User: The target is the crossover junction endodeoxyribonuclease RuvC, from Bacillota.

Target sequence: MSQVIMAIDPGRRKFGYAILEKDEKEQRVLVLRKGVAQAERVEQVVREICAGFPVTTVVVGDKTGGREMLERVSRALHGQAAVLRRIDEAYSTMEGRRRYLLEHRRGWRRLLPLGLQVPPEPYDDYVAVVLGERFLAKKTGGPGKERQRSRGWR

Starting minibinder: NEFEKLFKEMFKRFQEHLKEIKKYNKKLYKKIMKAIKEFYRKHGKELYEILKKNGYSLETFLFFLKFYRDMKEFILKRINMDPEEYKAFMLMFD

Folding the sequences together gives this model.
């Protein structure tokens, strides 16, 4: 059995979204779709995704100033089976930026520190993937007891 | 020139990372800023002189990359970080 979720990186002018599927047998996460859209389209995008994918949960980043976006998502979910959840987004922008750059950097820029590079395109969809993965990494029964340590600081 | 544009973009990115750290952990931000100021006081004159003599050039760029790396290591030696703080710092300086 697999779980399909939609993750949203909220914003004032635009937002990022990602549709992720977790295969419970293999504990594998696949990104089925991701994108960036204008903020005024969020209700339309949520409804389209819920119609095209068996989304059980819509996860929205817990961002200061994102309350209006959260309300719009909530409205789009009226009468839908999918539930709305929040997730901590601390440092998710930096992590999403890193993922974008690792995937897209070319040539000599591969030698430049990632933390000093600027993506040439919006990367809100990569941030949404980070948020979705954080949500799916939480297991039934509580995240604190089974939380894995990051390898980044050794 | 192209190096000037590159330096401006790098500086902007660095400032954005500092703002994100400040947003989620003001204590860590203050510790990092204090360490950056001390590092610049000790080593910033050389960067300034190279920039003044050579402008925004490849030579200045290569020196800056070393300066940036040395600054990262200096901060790591001066600040005790819990696992979450270390992760955020490494995302900034990755």
């Amino acid at each position: 059995m697999s779980q399909v979720i939609m993750a949203i990186d909220p914003g004032r002018r635009k937002f990022g979204y990602a549709i992720l599927e977790k295969d419970e047998k293999e504990q594998r996460v696949l990104v089925l779709r991701k994108g960036v859209a204008q903020a005024e389209r969020v209700e339309q995008v949520v409804r389209e995704i819920c119609a095209g994918f068996p989304v059980t949960t819509v996860v929205v980043g817990d961002k200061t100033g994102g309350r209006e976006m959260l309300e719009r998502v909530s409205r789009a979910l009226h009468g839908q089976a999918a539930v709305l959840r929040r997730i901590d987004e601390a440092y998710s922008t930096m992590e999403g930026r890193r993922r974008y750059l690792l995937e897209h950097r070319r040539g000599w820029r591969r030698l430049l520190p990632l933390g000093l590079q600027v993506p040439p395109e919006p990367y809100d969809d990569y941030v949404a993937v980070v948020l979705g993965e954080r949500f799916l990494a939480k297991k039934t029964g509580g995240p604190g007891k089974e939380r894995q340590r990051s390898r980044g600081w050794r | 020139n192209e190096f000037e544009k590159l330096f401006k973009e790098m500086f902007k990115r660095f400032q954005e990372h500092l703002k994100e750290i400040k947003k989620y952990n003001k204590k860590l931000y203050k510790k990092i800023m204090k360490a950056i100021k001390e590092f610049y006081r000790k080593h910033g004159k050389e960067l300034y002189e190279i920039l003044k003599k050579n402008g925004y050039s490849l030579e200045t760029f290569l020196f800056f990359l070393k300066f940036y790396r040395d600054m990262k290591e200096f901060i790591l030696k001066r600040i005790n970080m819990d696992p979450e703080e270390y992760k955020a710092f490494m995302l900034m300086f990755d």

All structures and outcomes here are computed, not measured, and each effect comes from comparing predicted interfaces.

The first step is Y86E, in the binder's fourth helix, where the tyrosine rests against the target's W153. What happens?

Reply: The design ranks about the same, so the swap is not kept. E86 finds no steady partner, and the binder's L65 loses touch with the target's P113. Neither contact seems to contribute much.

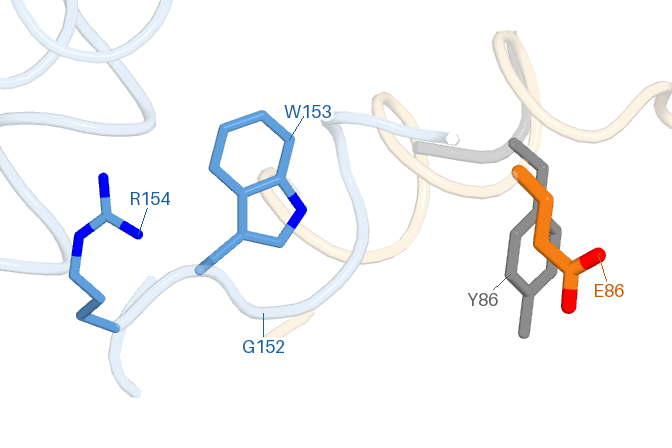
Y86E near the target's G152, W153 and R154, with the old side chain gray, the new one orange and target residues blue. Dashes in these pictures mark polar contacts in a single prediction; the description keeps to bonds found in a majority of the models.

User: What about H17D? This histidine in the first helix lies against the target's M94 and G115 and hydrogen-bonds to R97.

Reply: The modelled interface improves, and this becomes the working design. D17 still touches M94 and now forms a salt bridge with R97. Pairing opposite charges probably outweighs the packing that is lost, which includes binder F14 on target L116 and binder L65 on target P113.

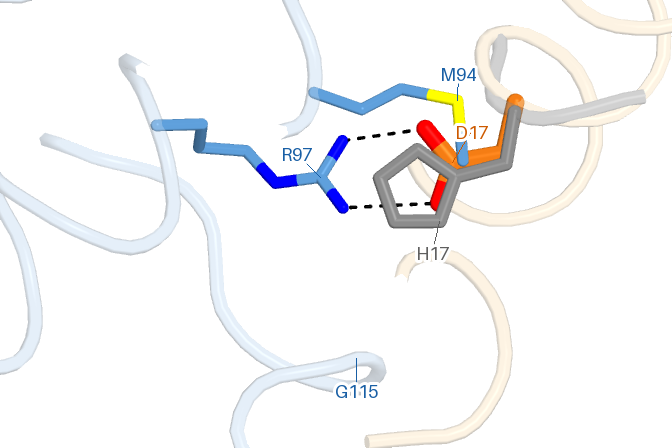
H17D with the target's M94, R97 and G115.

User: Suppose Y86E is made on this background, where the tyrosine has no steady target contact.

Reply: The ranking hardly moves, and Y86 stays. Glutamate makes no lasting contact either, which suggests the position matters little to the interface.

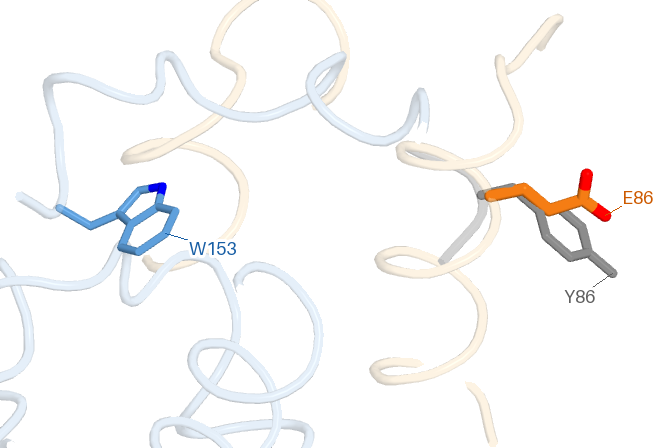
Y86E near the target's W153.

User: Next is R13Q, in the first helix. The arginine touches the target's R97, G115 and V118, with its charge close to that of R97, and hydrogen-bonds to the backbone of L114 and G115.

Reply: This ranks higher, so Q13 joins D17 in the working design. Glutamine keeps the packing on R97 and V118, while the binder's terminal D94 gains a backbone hydrogen bond to the target's G115. The likely benefit is that two positive charges no longer sit side by side.

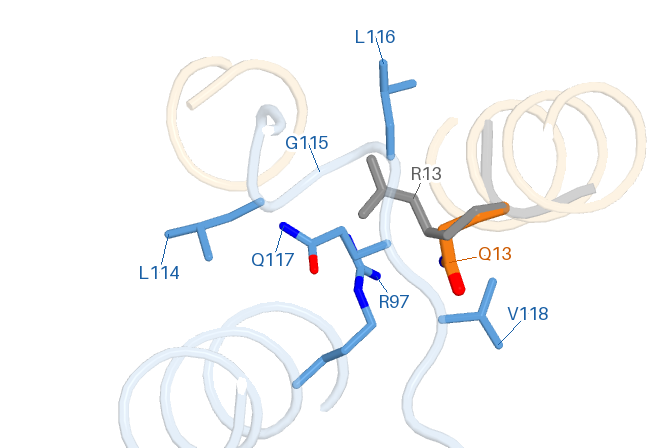
R13Q with the target's R97 and the stretch from L114 to V118.

User: How do D17N, Y24H and Y68H fare together? D17 touches the target's M94 and pairs with R97. Y24, in the first helix, lies on A90 and Y91, and Y68, in the third, on P113 and L116.

Reply: They leave the ranking essentially level, and none is kept. N17 retains M94 and trades the salt bridge for hydrogen bonds to R97 and the G115 backbone. Both histidines preserve the tyrosines' packing, and H24 adds a hydrogen bond to the target's E89. That glutamate also pairs with the binder's K23, but comes near the like-charged E20. Binder L91 reaches target R98 as well. Gains and losses may be cancelling.

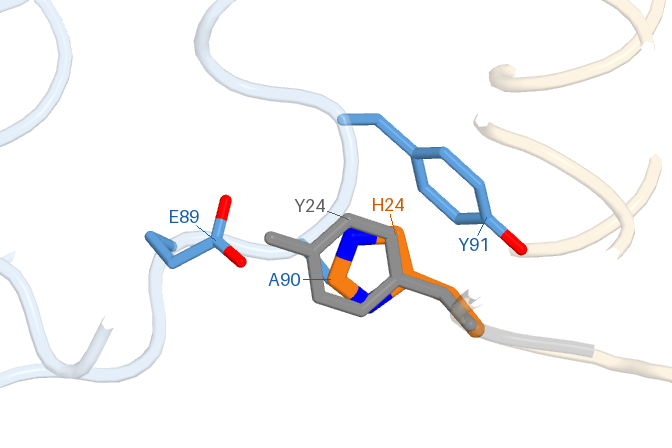
Y24H with the target's E89, A90 and Y91.

User: Now take Y24W, A88F and D94F. Y24 sits on the target's A90 and Y91, and A88, in the fourth helix, also touches Y91. D94 has a salt bridge to R98 and backbone hydrogen bonds to L114 and G115.

Reply: The modelled interface deteriorates sharply, and the set is dropped. The binder can no longer be placed reliably, so there are no new contacts to read. Crowding around Y91 or the loss of the charge facing R98 could be responsible, but the swaps cannot be separated.

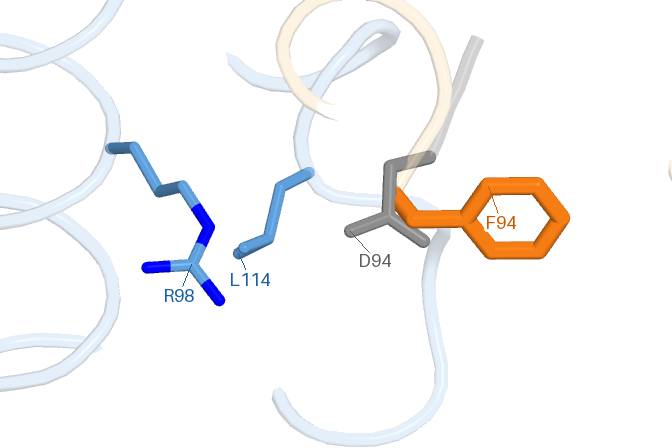
D94F with the target's R98 and L114.

User: What does Y24L do alone, at that same contact with the target's A90 and Y91?

Reply: It makes no appreciable difference, so tyrosine remains. Leucine covers the same residues, suggesting that this patch needs neither an aromatic ring nor a hydroxyl.

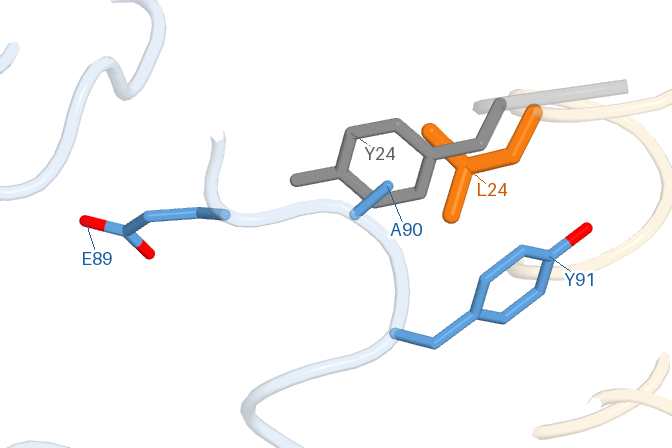
Y24L with the target's E89, A90 and Y91.

User: And E20R, Y24K and M92V? The binder's E20, in the first helix, and M92, in the fourth, both touch the target's M94, while Y24 covers A90 and Y91.

Reply: That combination ranks far lower and is discarded. No dependable arrangement of the complex emerges. Added positive charge near a largely nonpolar patch may be unfavorable, as may the shorter, branched valine, but no single swap can be blamed.

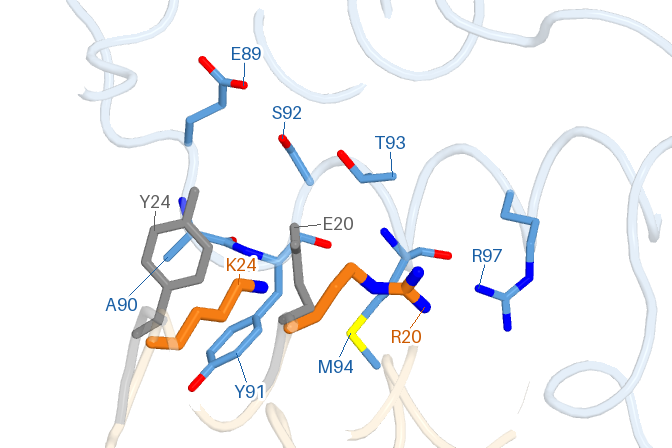
E20R and Y24K laid onto the earlier design's pose, with the target's E89 to M94 and R97.

User: R41K changes a residue in the binder's second helix that has no steady target contact. Does it matter?

Reply: The ranking is practically unchanged, and R41 stays. Lysine keeps the charge and likewise makes no lasting contact with the target.

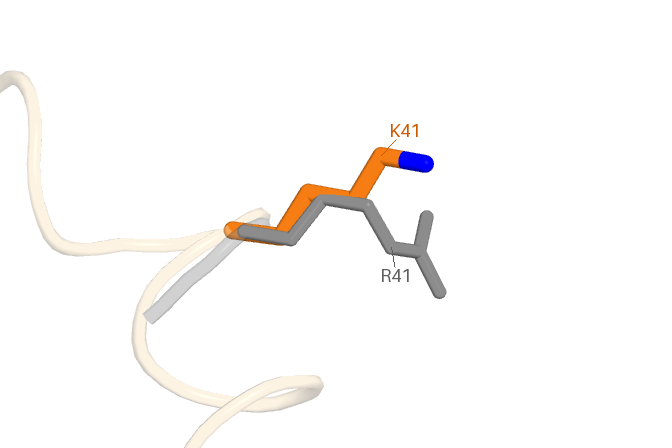
R41K, with no target residue close enough to be drawn.

User: What about L91S? This leucine in the binder's fourth helix packs against the target's M94 and E95.

Reply: The design ranks much lower, so leucine is retained. Serine still touches M94 but no longer reaches E95, and a new hydrogen bond from binder E20 to the backbone of target Y91 does not compensate. A small polar side chain probably leaves too much of this surface uncovered.

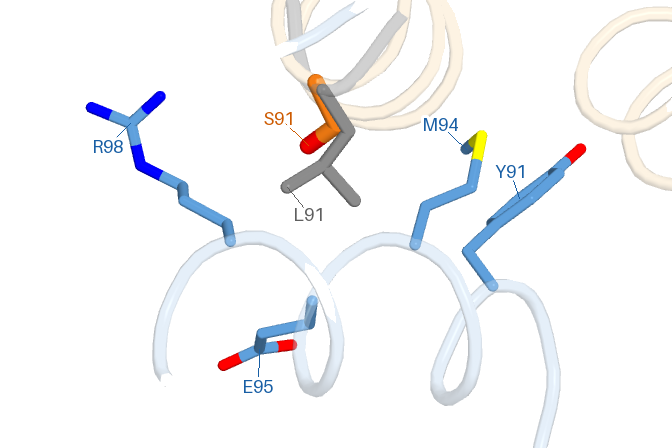
L91S with the target's Y91, M94, E95 and R98.

User: Consider D17Y, Y24F and Y68E. D17 meets the target's M94 and R97, Y24 meets A90 and Y91, and Y68 meets P113 and L116.

Reply: There is a large deterioration in the modelled interface, and the working design stands. The binder's position becomes too uncertain to assign contacts. Removing the acid opposite R97 and putting a charge against nonpolar P113 and L116 are both plausible causes, though neither is isolated here.

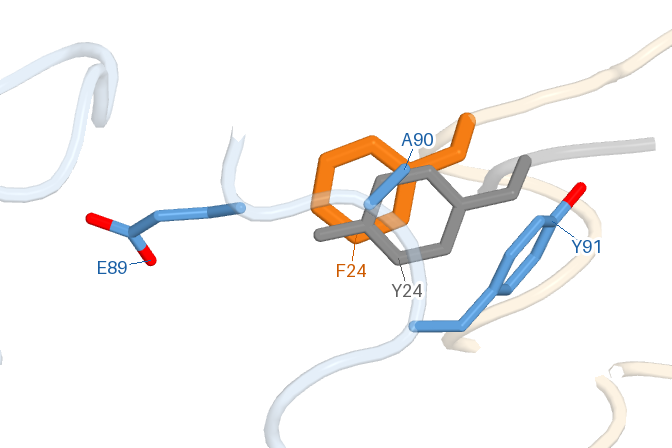
Y24F with the target's E89, A90 and Y91.

User: How does M92Y fare, where the binder's methionine touches the target's M94?

Reply: It ranks far lower and is not adopted. Tyrosine still touches M94, but binder D94 loses its backbone bond to target G115, and binder E20 now packs on target T93 and hydrogen-bonds to its backbone. The rigid ring may shift how the binder sits, though these contacts do not fully explain so large a drop.

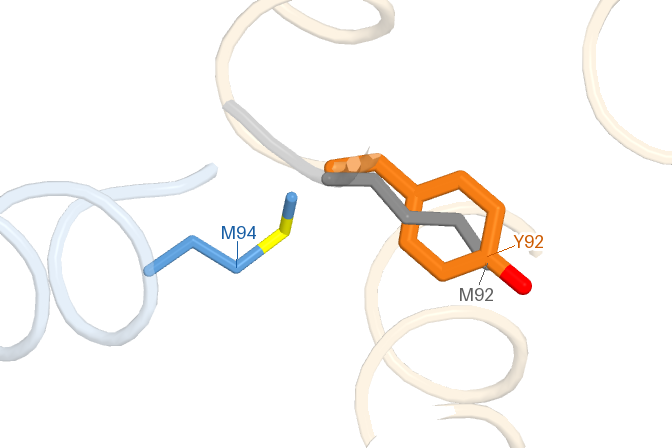
M92Y with the target's M94.

User: The next step combines E9M, Q13W and D94F. E9, in the first helix, only grazes the target's V118, and Q13 lies on R97 and V118. D94 holds R98 and the backbone of L114 and G115.

Reply: The modelled interface deteriorates badly, so all are left behind. No trustworthy placement remains. Both sets containing D94F end this way, which casts suspicion on it, but tryptophan could also be too large for position 13.

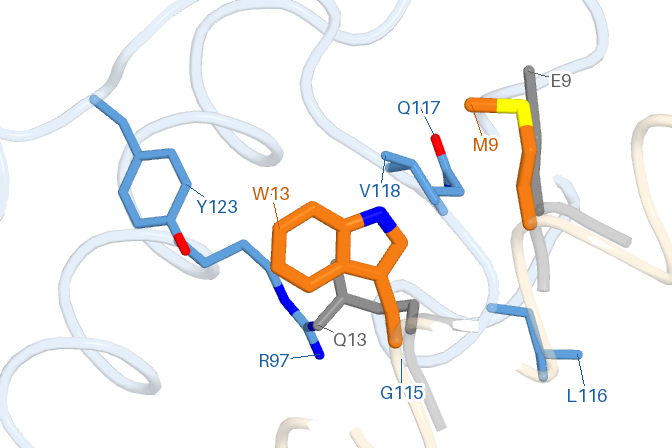
Q13W and E9M with the target's R97, G115 to V118 and Y123.

User: What does D17F do by itself? The aspartate touches the target's M94 and forms the salt bridge with R97.

Reply: The design falls far down the ranking, and D17 stays. Phenylalanine keeps the M94 contact but offers R97 no polar partner, and binder D94 loses its backbone bond to target G115. Histidine, aspartate and asparagine all engage R97 from here, so that interaction probably matters more than extra nonpolar surface.

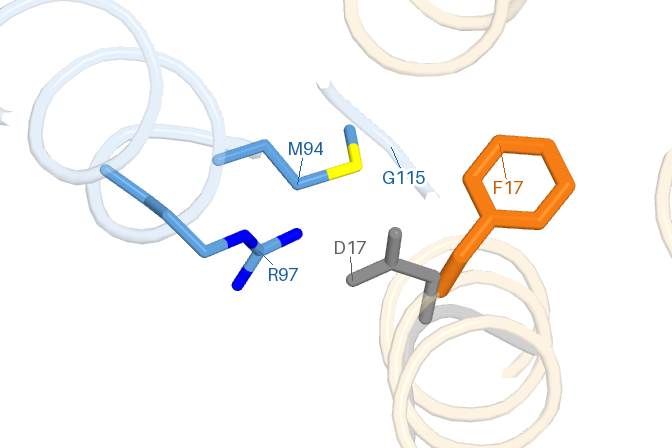
D17F with the target's M94, R97 and G115.

User: And Y68V, where the binder's tyrosine spans the target's P113 and L116?

Reply: This ranks lower, so the tyrosine is kept. Valine touches L116 but loses P113. Histidine reaches both in the earlier combination, suggesting that the site wants a side chain with enough reach, such as a ring that can lie against the proline.

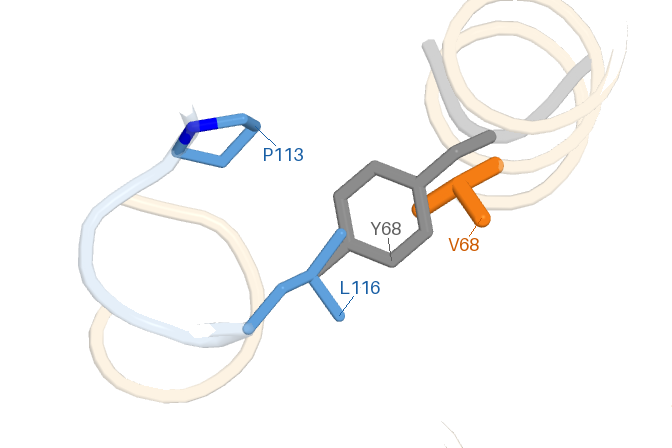
Y68V with the target's P113 and L116.

User: What happens with I21Y? This isoleucine in the first helix only brushes the target's Y91 and M94.

Reply: The modelled interface deteriorates, and I21 remains. Tyrosine packs more fully on both residues, and binder L91 gains contact with target Y91, but binder D94 loses its backbone bond to target G115. Extra bulk here may nudge the binder out of position at its C-terminus.

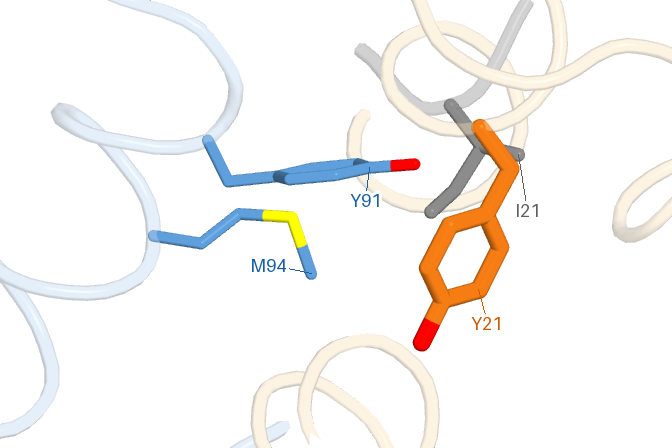
I21Y with the target's Y91 and M94.

User: How about Y24H, K87Y and A88I? Y24 lies on the target's A90 and Y91. In the fourth helix, K87 has no steady contact in the working design, and A88 touches Y91.

Reply: The design ranks higher, and all three swaps are carried forward. H24 keeps A90 and Y91, I88 packs on Y91, and Y87 both lies against the target's E95 and hydrogen-bonds to it. The binder's K23 pairs with target E89, while binder E20 bonds to the Y91 backbone despite nearing E89's like charge. Fuller coverage of Y91 and E95 may explain the gain, but no swap earns the credit alone.

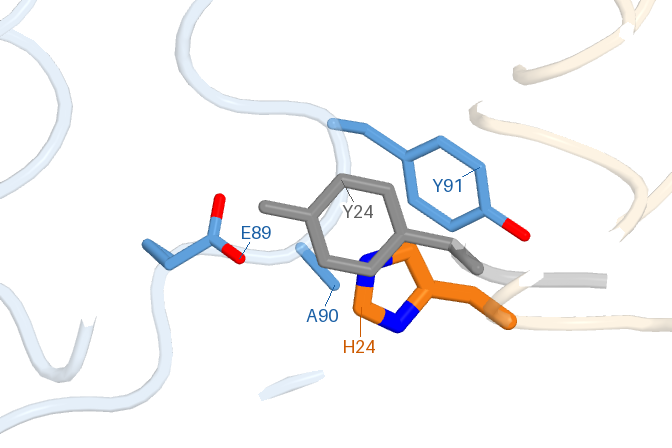
Y24H with the target's E89, A90 and Y91.

User: Which design is best overall, and what does this target want from a binder?

Reply: The best carries R13Q, H17D, Y24H, K87Y and A88I. It ranks far higher than the start, and its interface is predicted with confidence.

Final sequence: NEFEKLFKEMFKQFQEDLKEIKKHNKKLYKKIMKAIKEFYRKHGKELYEILKKNGYSLETFLFFLKFYRDMKEFILKRINMDPEEYYIFMLMFD

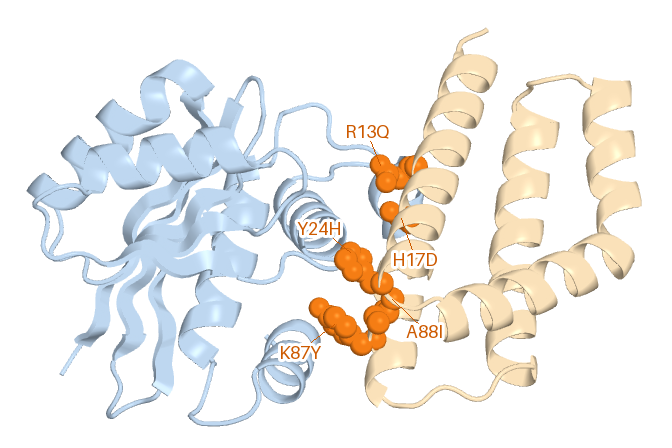
The whole final complex, with the target pale blue, the binder pale orange and side chains that differ from the start as orange spheres.

The predictions favor a binder that complements the target's arginines. Opposite R97, they prefer an acid at binder position 17 and a neutral glutamine at 13. The terminal D94 pairs with R98 and bonds to the backbone of L114 and G115, although its side chain is never changed alone.

They also favor well-fitted packing on either side. The binder's M10, F14, F61, F64, L65 and Y68 cover the target's W108, L112, P113 and L116, with position 68 apparently needing enough reach for the proline. Around the target's Y91, M94 and E95, the preferred binder residues are leucine at 91, methionine at 92 and isoleucine at 21, with Y87 and I88 supported only as part of a combination. Position 24 accepts tyrosine, leucine or histidine, while the swaps at 41 and 86 make little difference.

The predictions disfavor a positive charge at 13, a nonpolar ring at 17, tyrosine at 21 or 92, and shrinking the side chain at 68 or 91.